A binder for this site on DNA polymerase III subunit chi, from Alteromonadaceae, has to meet a chemically mixed surface. A short helical stretch and the loops after it place aromatic rings and prolines beside acidic side chains and exposed backbone. Covering the nonpolar parts releases water, but any polar group buried along the way needs a new partner.

Target sequence: MPQVTFWQLSDGKDAGESRACDLIASAYAQRQKCVVYCANKSSAEAVDELLWQLPADRFVPHNLCGEGPGAGTPVEICWQENQLSRRNLIVNLSGEMLTSPRSYQTIYDFVPVADDAKQAARVRYKQYQQAGCQLQFKSADS

Starting binder, a 66-residue minibinder: GEPEMTAKALKLAVEYIDENGLRETATDDELESVLFVFAHAESQAAGFTKAEGRRIFAEVLKQFRQ

Modelled complex:
Amino acid sequence: MPQVTFWQLSDGKDAGESRACDLIASAYAQRQKCVVYCANKSSAEAVDELLWQLPADRFVPHNLCGEGPGAGTPVEICWQENQLSRRNLIVNLSGEMLTSPRSYQTIYDFVPVADDAKQAARVRYKQYQQAGCQLQFKSADS
Amino acid sequence: GEPEMTAKALKLAVEYIDENGLRETATDDELESVLFVFAHAESQAAGFTKAEGRRIFAEVLKQFRQ
């Protein structure tokens, strides 16, 4: 049964990308490979740049879809669902519902502060629940 | 610069590869991943941009395969 966590975002430009970067670094420290599904290429490039800017003692090998070594990296960042490789963890920054959420062990999704995006996240929460996922919610400080 | 970083990253990666016998035991894809990690980790630590780091990795890989 997939575990879905909705992470509350703060205000600000690239808040989702910044929160995702911290979550990705934490997952890598726990030896978890992941895929990151962004809303568009610009968002994917922002996550790529934020990971590149991490301090040297928090280095996270990562690549944008279409780049990187032939064996891939622990963190692959894409902006189309059909680009995603199979991983146990997906970071869903896209704002879209996943086609097959049950194919993942763990799903991170996000609750933005803007009202329309917040309402869209509530819809996804119900969709994950209807798909048989176990849901939880974490505040910005978790 | 980029040529100096390429030389440093290649040297460190080759030392790791040889110390661990990876020329005999690793696949070409596994060797590429080792080279990627050294090129990107060293470039990132030294403050290169990601575009520069990608060029450094490409050159490290090219020189390793020569």

All the complexes described here are computed models, and the binding outcomes are predictions drawn from them rather than measurements. At the start, the binder's second helix runs from target P69 and A71 to target W52 and F59, while its third helix faces the target's acidic D48, E49 and E67. Each trial mutates the running best, initially the starting binder, and is compared with it.

Trial 1 changes Q to K at position 44, on the binder's second helix. Predicted affinity after this mutation stands far above that of the running best. The glutamine hydrogen bonds to the backbone of target W52 and L54 and rests against W52 and F59. The lysine bonds to the backbone of target W52, P55 and R58, and extends the packing to A56 and R58. Its flexible chain and charged tip plausibly suit a loop lined with carbonyl oxygens. Binder K50 also gains a hydrogen bond to target H62. K44 is carried forward.

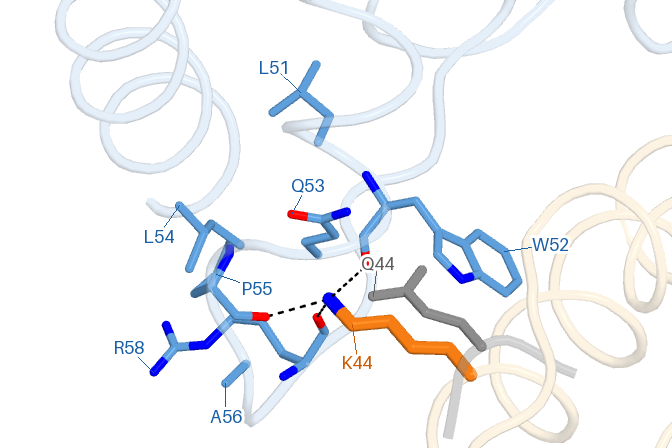
Q to K at position 44, with the old side chain gray, the new one orange, and target residues including W52, P55 and R58 blue. Each close-up shows one of several predicted models, with close polar atoms joined by dashes; some don't hold up in repeat predictions, and the text doesn't count them.

In trial 2, H to M at position 40 seems to enhance affinity in the model. Both side chains sit on the second helix against target W52 and F59, so the likely difference is that flexible, nonpolar methionine fits those rings better than polar histidine. Nearby contacts shift too: binder K50 and R54 gain hydrogen bonds to the backbone of target D48 and E67, respectively, while binder F48 loses its backbone bond to target W52 and binder R54 its salt bridge to target D48. M40 is kept.

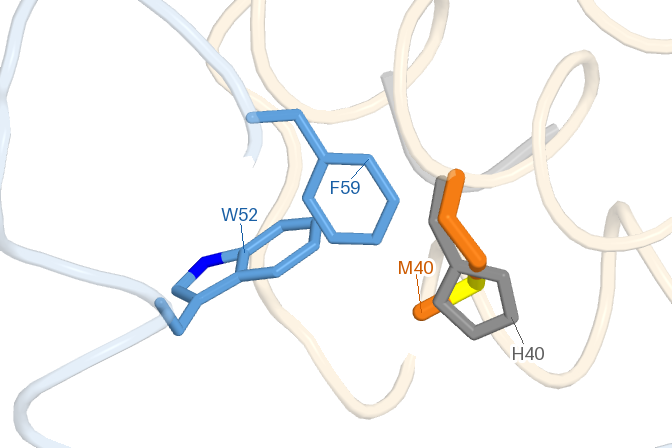
H to M at position 40, beside target W52 and F59.

For A to L at position 41, in trial 3, the model expects binding to fall. Leucine touches target F59 just as alanine does, but binder K44 loses its packing against target R58, and binder K50 its hydrogen bond to the backbone of target D48. The extra bulk may unsettle its neighbours in this version of the interface. A41 stays.

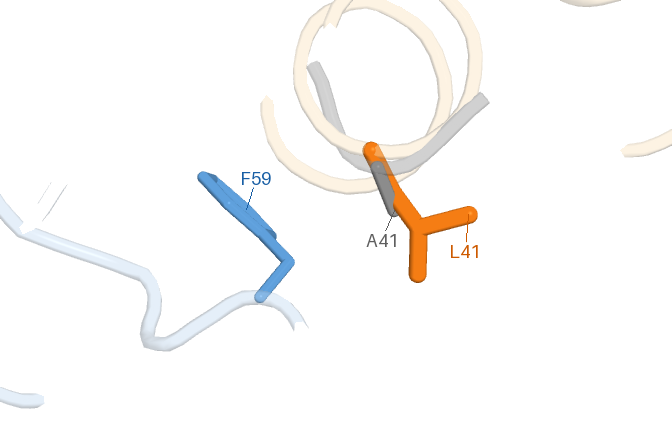
A to L at position 41, beside target F59.

Trial 4 tries A to I at position 41, and the predicted outcome for engagement of the target is a large loss. Target F59 remains the partner, so the contacts do not explain the drop. One possibility is that isoleucine, which branches next to the backbone, fits poorly where the helix approaches the ring. The mutation is dropped.

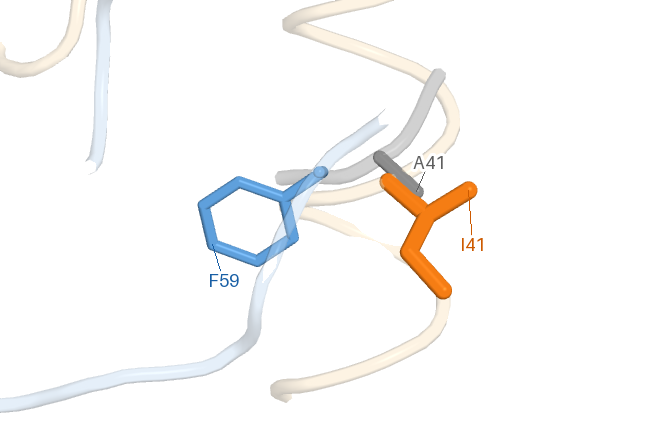
A to I at position 41, beside target F59.

Carrying E to R at position 32, the trial 5 binder is expected to attach to the target much less firmly. The glutamate, early in the second helix, lies against target P69 and hydrogen bonds to the backbone of G70, whereas arginine hardly reaches either. Binder D29 and S33 also lose their hydrogen bonds to the backbone of target A71. A longer side chain of opposite charge appears to loosen this whole end of the interface, and E32 is retained.

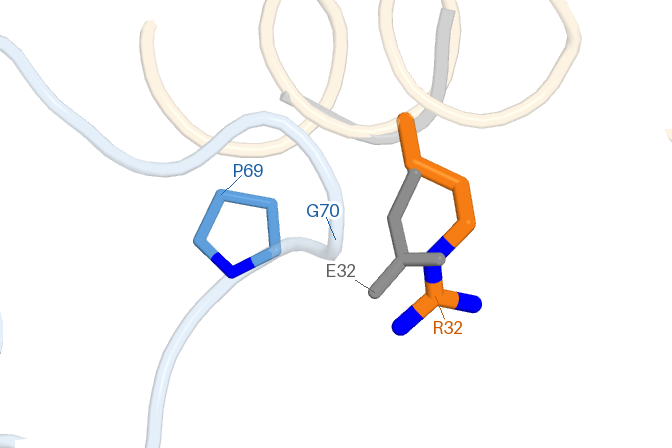
E to R at position 32, with target P69 and G70.

Trial 6 changes S to F at position 33, and this variant is predicted to show stronger binding than the running best. Serine touches target P69 and A71 and hydrogen bonds to the backbone of A71 and G72. Phenylalanine instead reaches from the second helix to target P61, T73 and P74. Proline rings make good partners for an aromatic face, which probably outweighs the hydrogen bonds given up here and at binder D29 and K50. Binder F36 also picks up target F59, and binder F57 meets target P69. F33 joins the running best.

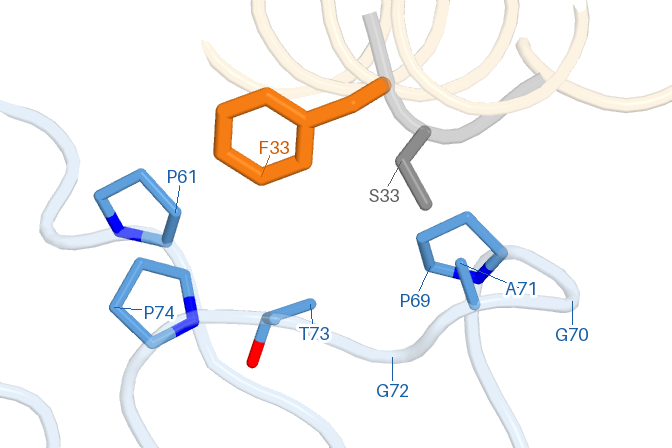
S to F at position 33, with target P61 and the loop from P69 to P74.

Computed affinity after K to V at position 44, in trial 7, stands far below that of the running best. Valine still contacts target W52 and F59, along with A56, but its side chain cannot make the lysine's hydrogen bonds to the target backbone. Binder F36 also parts from target F59, and binder K50 from target H62. Nonpolar contact alone seems insufficient here, and K44 remains.

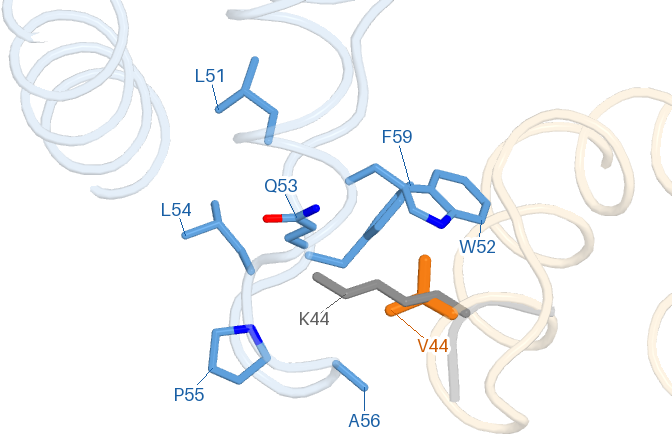
K to V at position 44, with target residues including W52, A56 and F59.

In trial 8, K to Q at position 44 seems to leave predicted affinity about intact. Glutamine hydrogen bonds to the backbone of target W52 and L54 and packs less widely than lysine. Binder F48 regains its backbone bond to target W52, while binder F36 loses target F59. The same pair of residues differs greatly in trial 1, so lysine's advantage apparently depends on the rest of the binder, which now includes M40 and F33. Unlike valine, both can donate hydrogen bonds to the target backbone. The running best keeps K44.

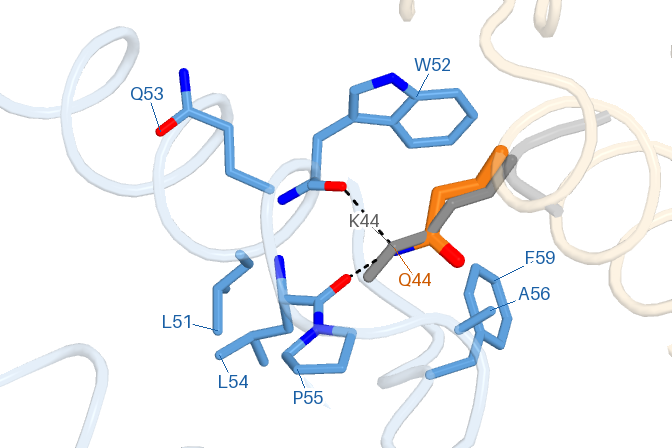
K to Q at position 44, with target residues including W52, L54 and P55.

For F to H at position 33, in trial 9, the model expects binding to fall sharply. Histidine keeps the contact with target P74 but loses P61 and T73. Its smaller, more polar ring probably covers too little of this patch to repay the cost of leaving water. F33 stays.

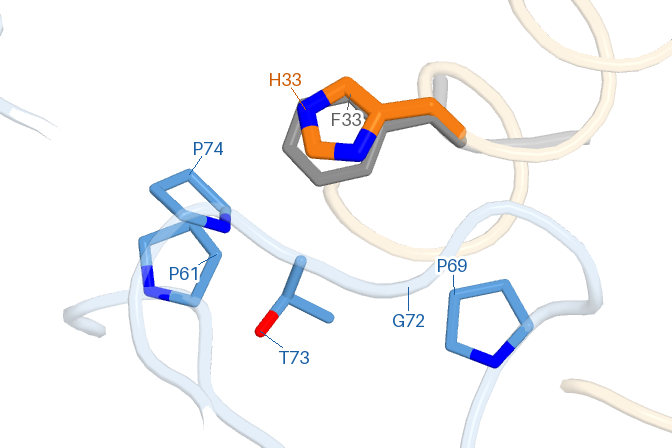
F to H at position 33, with target residues including P61, T73 and P74.

Trial 10 makes A to S at position 41, and the computed outcome for engagement of the target is essentially no change. Serine meets target F59 as alanine does, suggesting that a hydroxyl is tolerated on a side chain this small. The running best continues with A41.

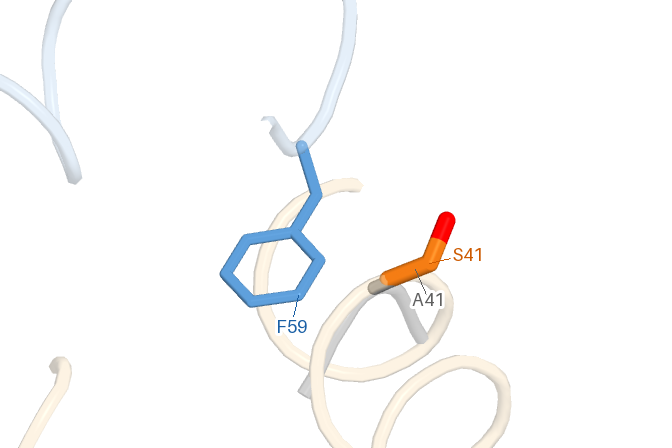
A to S at position 41, beside target F59.

Trial 11 combines D to E at position 29, F to Y at position 33 and R to K at position 54. Carrying these, the binder is predicted to attach to the target more firmly. On the second helix, E29 touches target A71 as the aspartate does, and Y33 keeps the ring contacts with target P61, T73 and P74. On the third, K54 preserves the salt bridge to target E67 without the arginine's packing. Binder F57 loses target P69. These contacts offer no clear reason for the gain, and the trial cannot assign it to any one mutation. All three are carried forward.

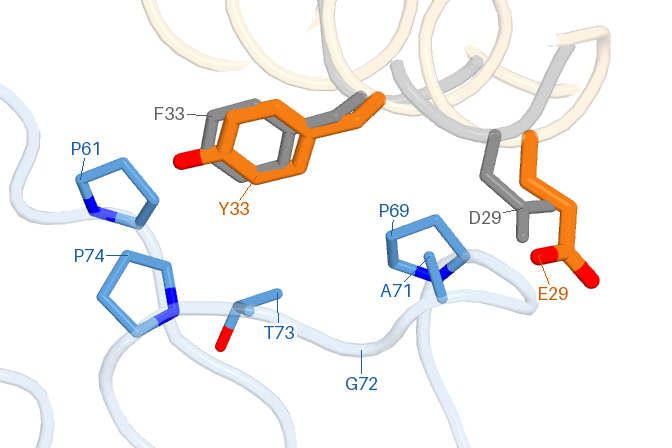
F to Y at position 33 and D to E at position 29, with target residues including P61, A71, T73 and P74.

Trial 12 repeats A to L at position 41, and here the variant is expected to show binding on par with the running best. Leucine again lies against target F59. Binder K44 trades its hydrogen bonds to the backbone of target P55 and R58 for a bond to L54 and packing against P55, and binder F36 loses target F59. Set beside trial 3, this suggests that the cost of leucine depends on how its surroundings adjust. It is not adopted.

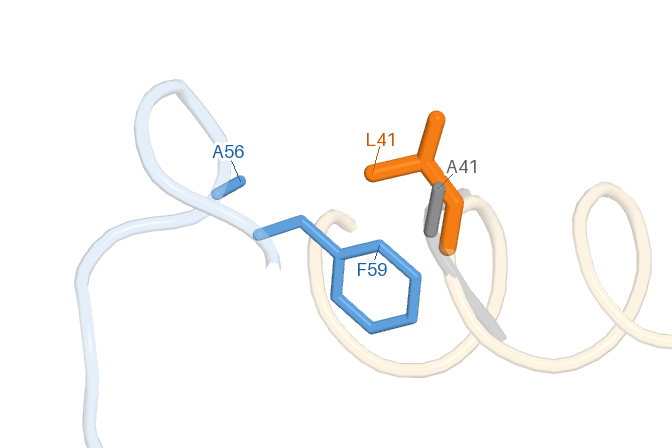
A to L at position 41, with target A56 and F59.

Modelled affinity after E to D at position 29, in trial 13, stands about level with that of the running best. Either acid touches target A71, so the extra methylene appears to matter little. Because this undoes just one mutation of trial 11, that gain more likely comes from Y33, K54 or both. E29 is left in place.

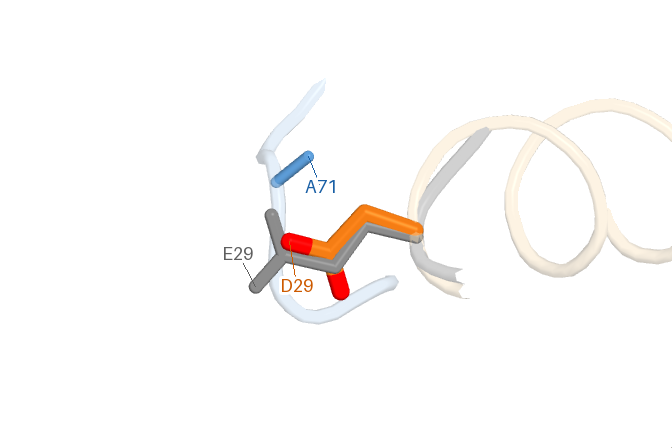
E to D at position 29, beside target A71.

In trial 14, Y to W at position 33, F to Y at position 36 and K to I at position 44 together seem to diminish predicted affinity greatly. In the running best, Y33 covers target P61, T73 and P74, F36 lies on target F59, P69 and T73, and K44 bonds to the target backbone. The variant cannot be placed reliably on the target, so its contacts are unknown. Isoleucine lacks a side-chain donor, like valine in trial 7, but the enlarged aromatics could also contribute. None of the three is kept.

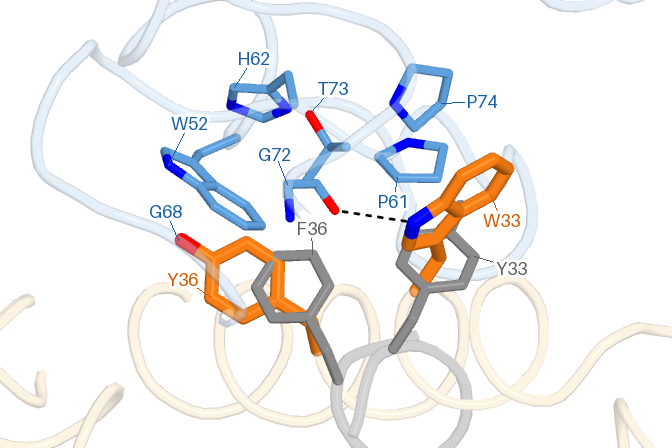
Y to W at position 33 and F to Y at position 36, with target residues including P61, H62, T73 and P74.

For K to D at position 44, in trial 15, the model expects binding to fall steeply. It finds no dependable arrangement of the complex, so any explanation rests on the lysine's bonds to the backbone of target W52, P55 and R58. Aspartate is short and negatively charged, and would presumably face those carbonyl oxygens with nothing to donate. K44 stays.

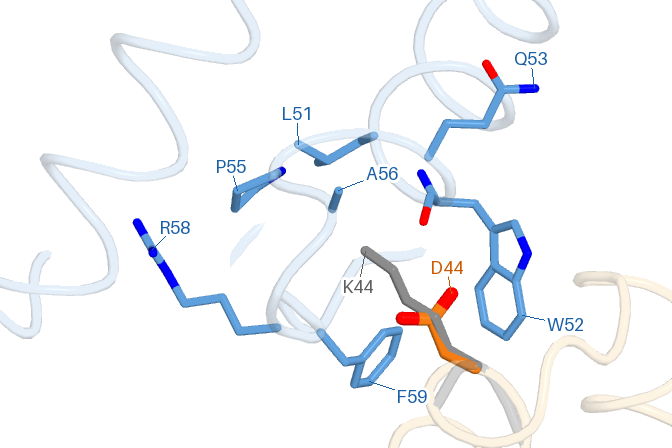
K to D at position 44, with the variant laid onto the earlier design's pose near target W52, P55, R58 and F59.

Trial 16 changes K to L at position 44, and the predicted outcome for engagement of the target is a large loss. The binder's placement is again uncertain. Leucine could in principle replace some of the lysine's packing against target W52 and F59, but not its hydrogen bonds, which supports the reading that this position needs a polar donor. The running best is unchanged.

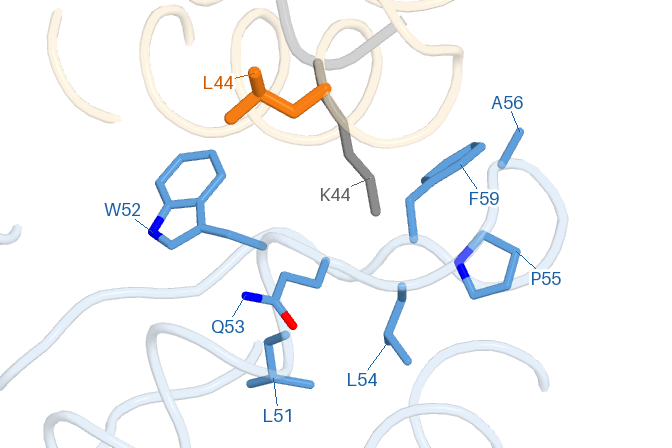
K to L at position 44, with target residues including W52, P55 and F59.

Trial 17 combines E to Y at position 29, F to I at position 36 and K to V at position 50. With these mutations, the binder is expected to attach much less firmly, and the modelled complex is too uncertain to read. In the running best, E29 touches target A71, F36 spans target F59, P69 and T73, and K50 forms a salt bridge with target D48, lies against W52 and hydrogen bonds to H62. Valine cannot supply those polar interactions and isoleucine lacks a flat ring, but the effects of the three cannot be separated. All are dropped.

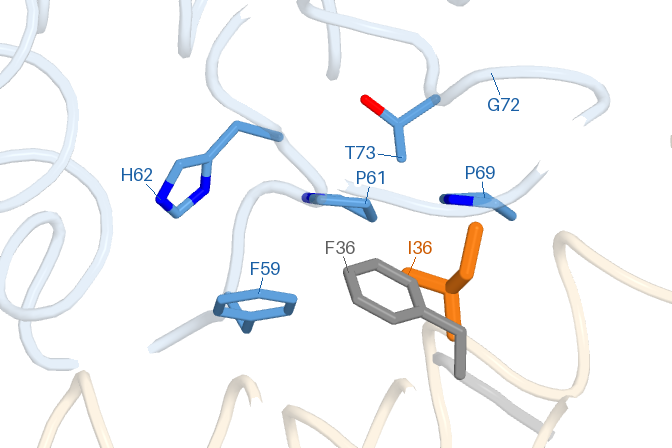
F to I at position 36, with target residues including F59, P69 and T73.

The best design overall is the trial 11 variant, which is predicted to bind far better than the start. It differs from the start by D to E at position 29, S to Y at position 33, H to M at position 40, Q to K at position 44 and R to K at position 54.

Its sequence: GEPEMTAKALKLAVEYIDENGLRETATDEELEYVLFVFAMAESKAAGFTKAEGKRIFAEVLKQFRQ

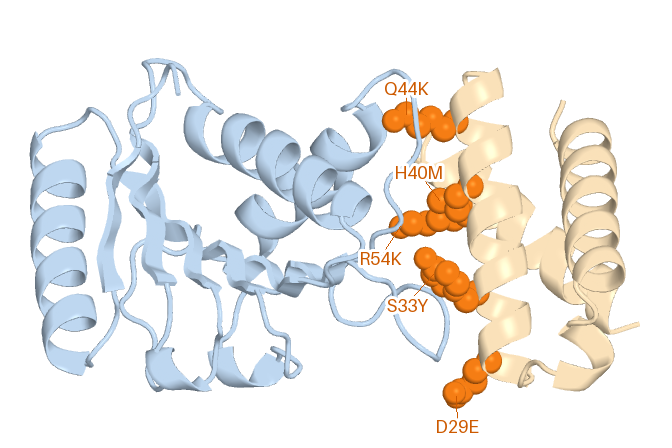
The whole final complex, with the target pale blue, the binder pale orange and the side chains that differ from the start shown as orange spheres.

The predictions favor a binder helix with a nonpolar middle and hydrogen bonds to the target backbone at both ends. In the middle, they favor phenylalanine or tyrosine at position 33 against target P61, T73 and P74, and methionine over histidine at position 40 against target W52 and F59. Binder F36 and V37, the latter touching target P61, complete this face, though neither is tested alone. Position 41 is safest small, as alanine or serine. At one end, position 44 needs a long side chain that donates hydrogen bonds: lysine, or glutamine in a suitable background. At the other, glutamate at position 32 holds the target loop at P69 and G70, and either acid serves at position 29. From the third helix, the best design sets K50 and K54 against target D48 and E67, although their separate contributions are untested.

The predictions disfavor nonpolar or acidic side chains at position 44, arginine at position 32, serine or histidine at position 33, and isoleucine at position 41, where leucine is at best neutral.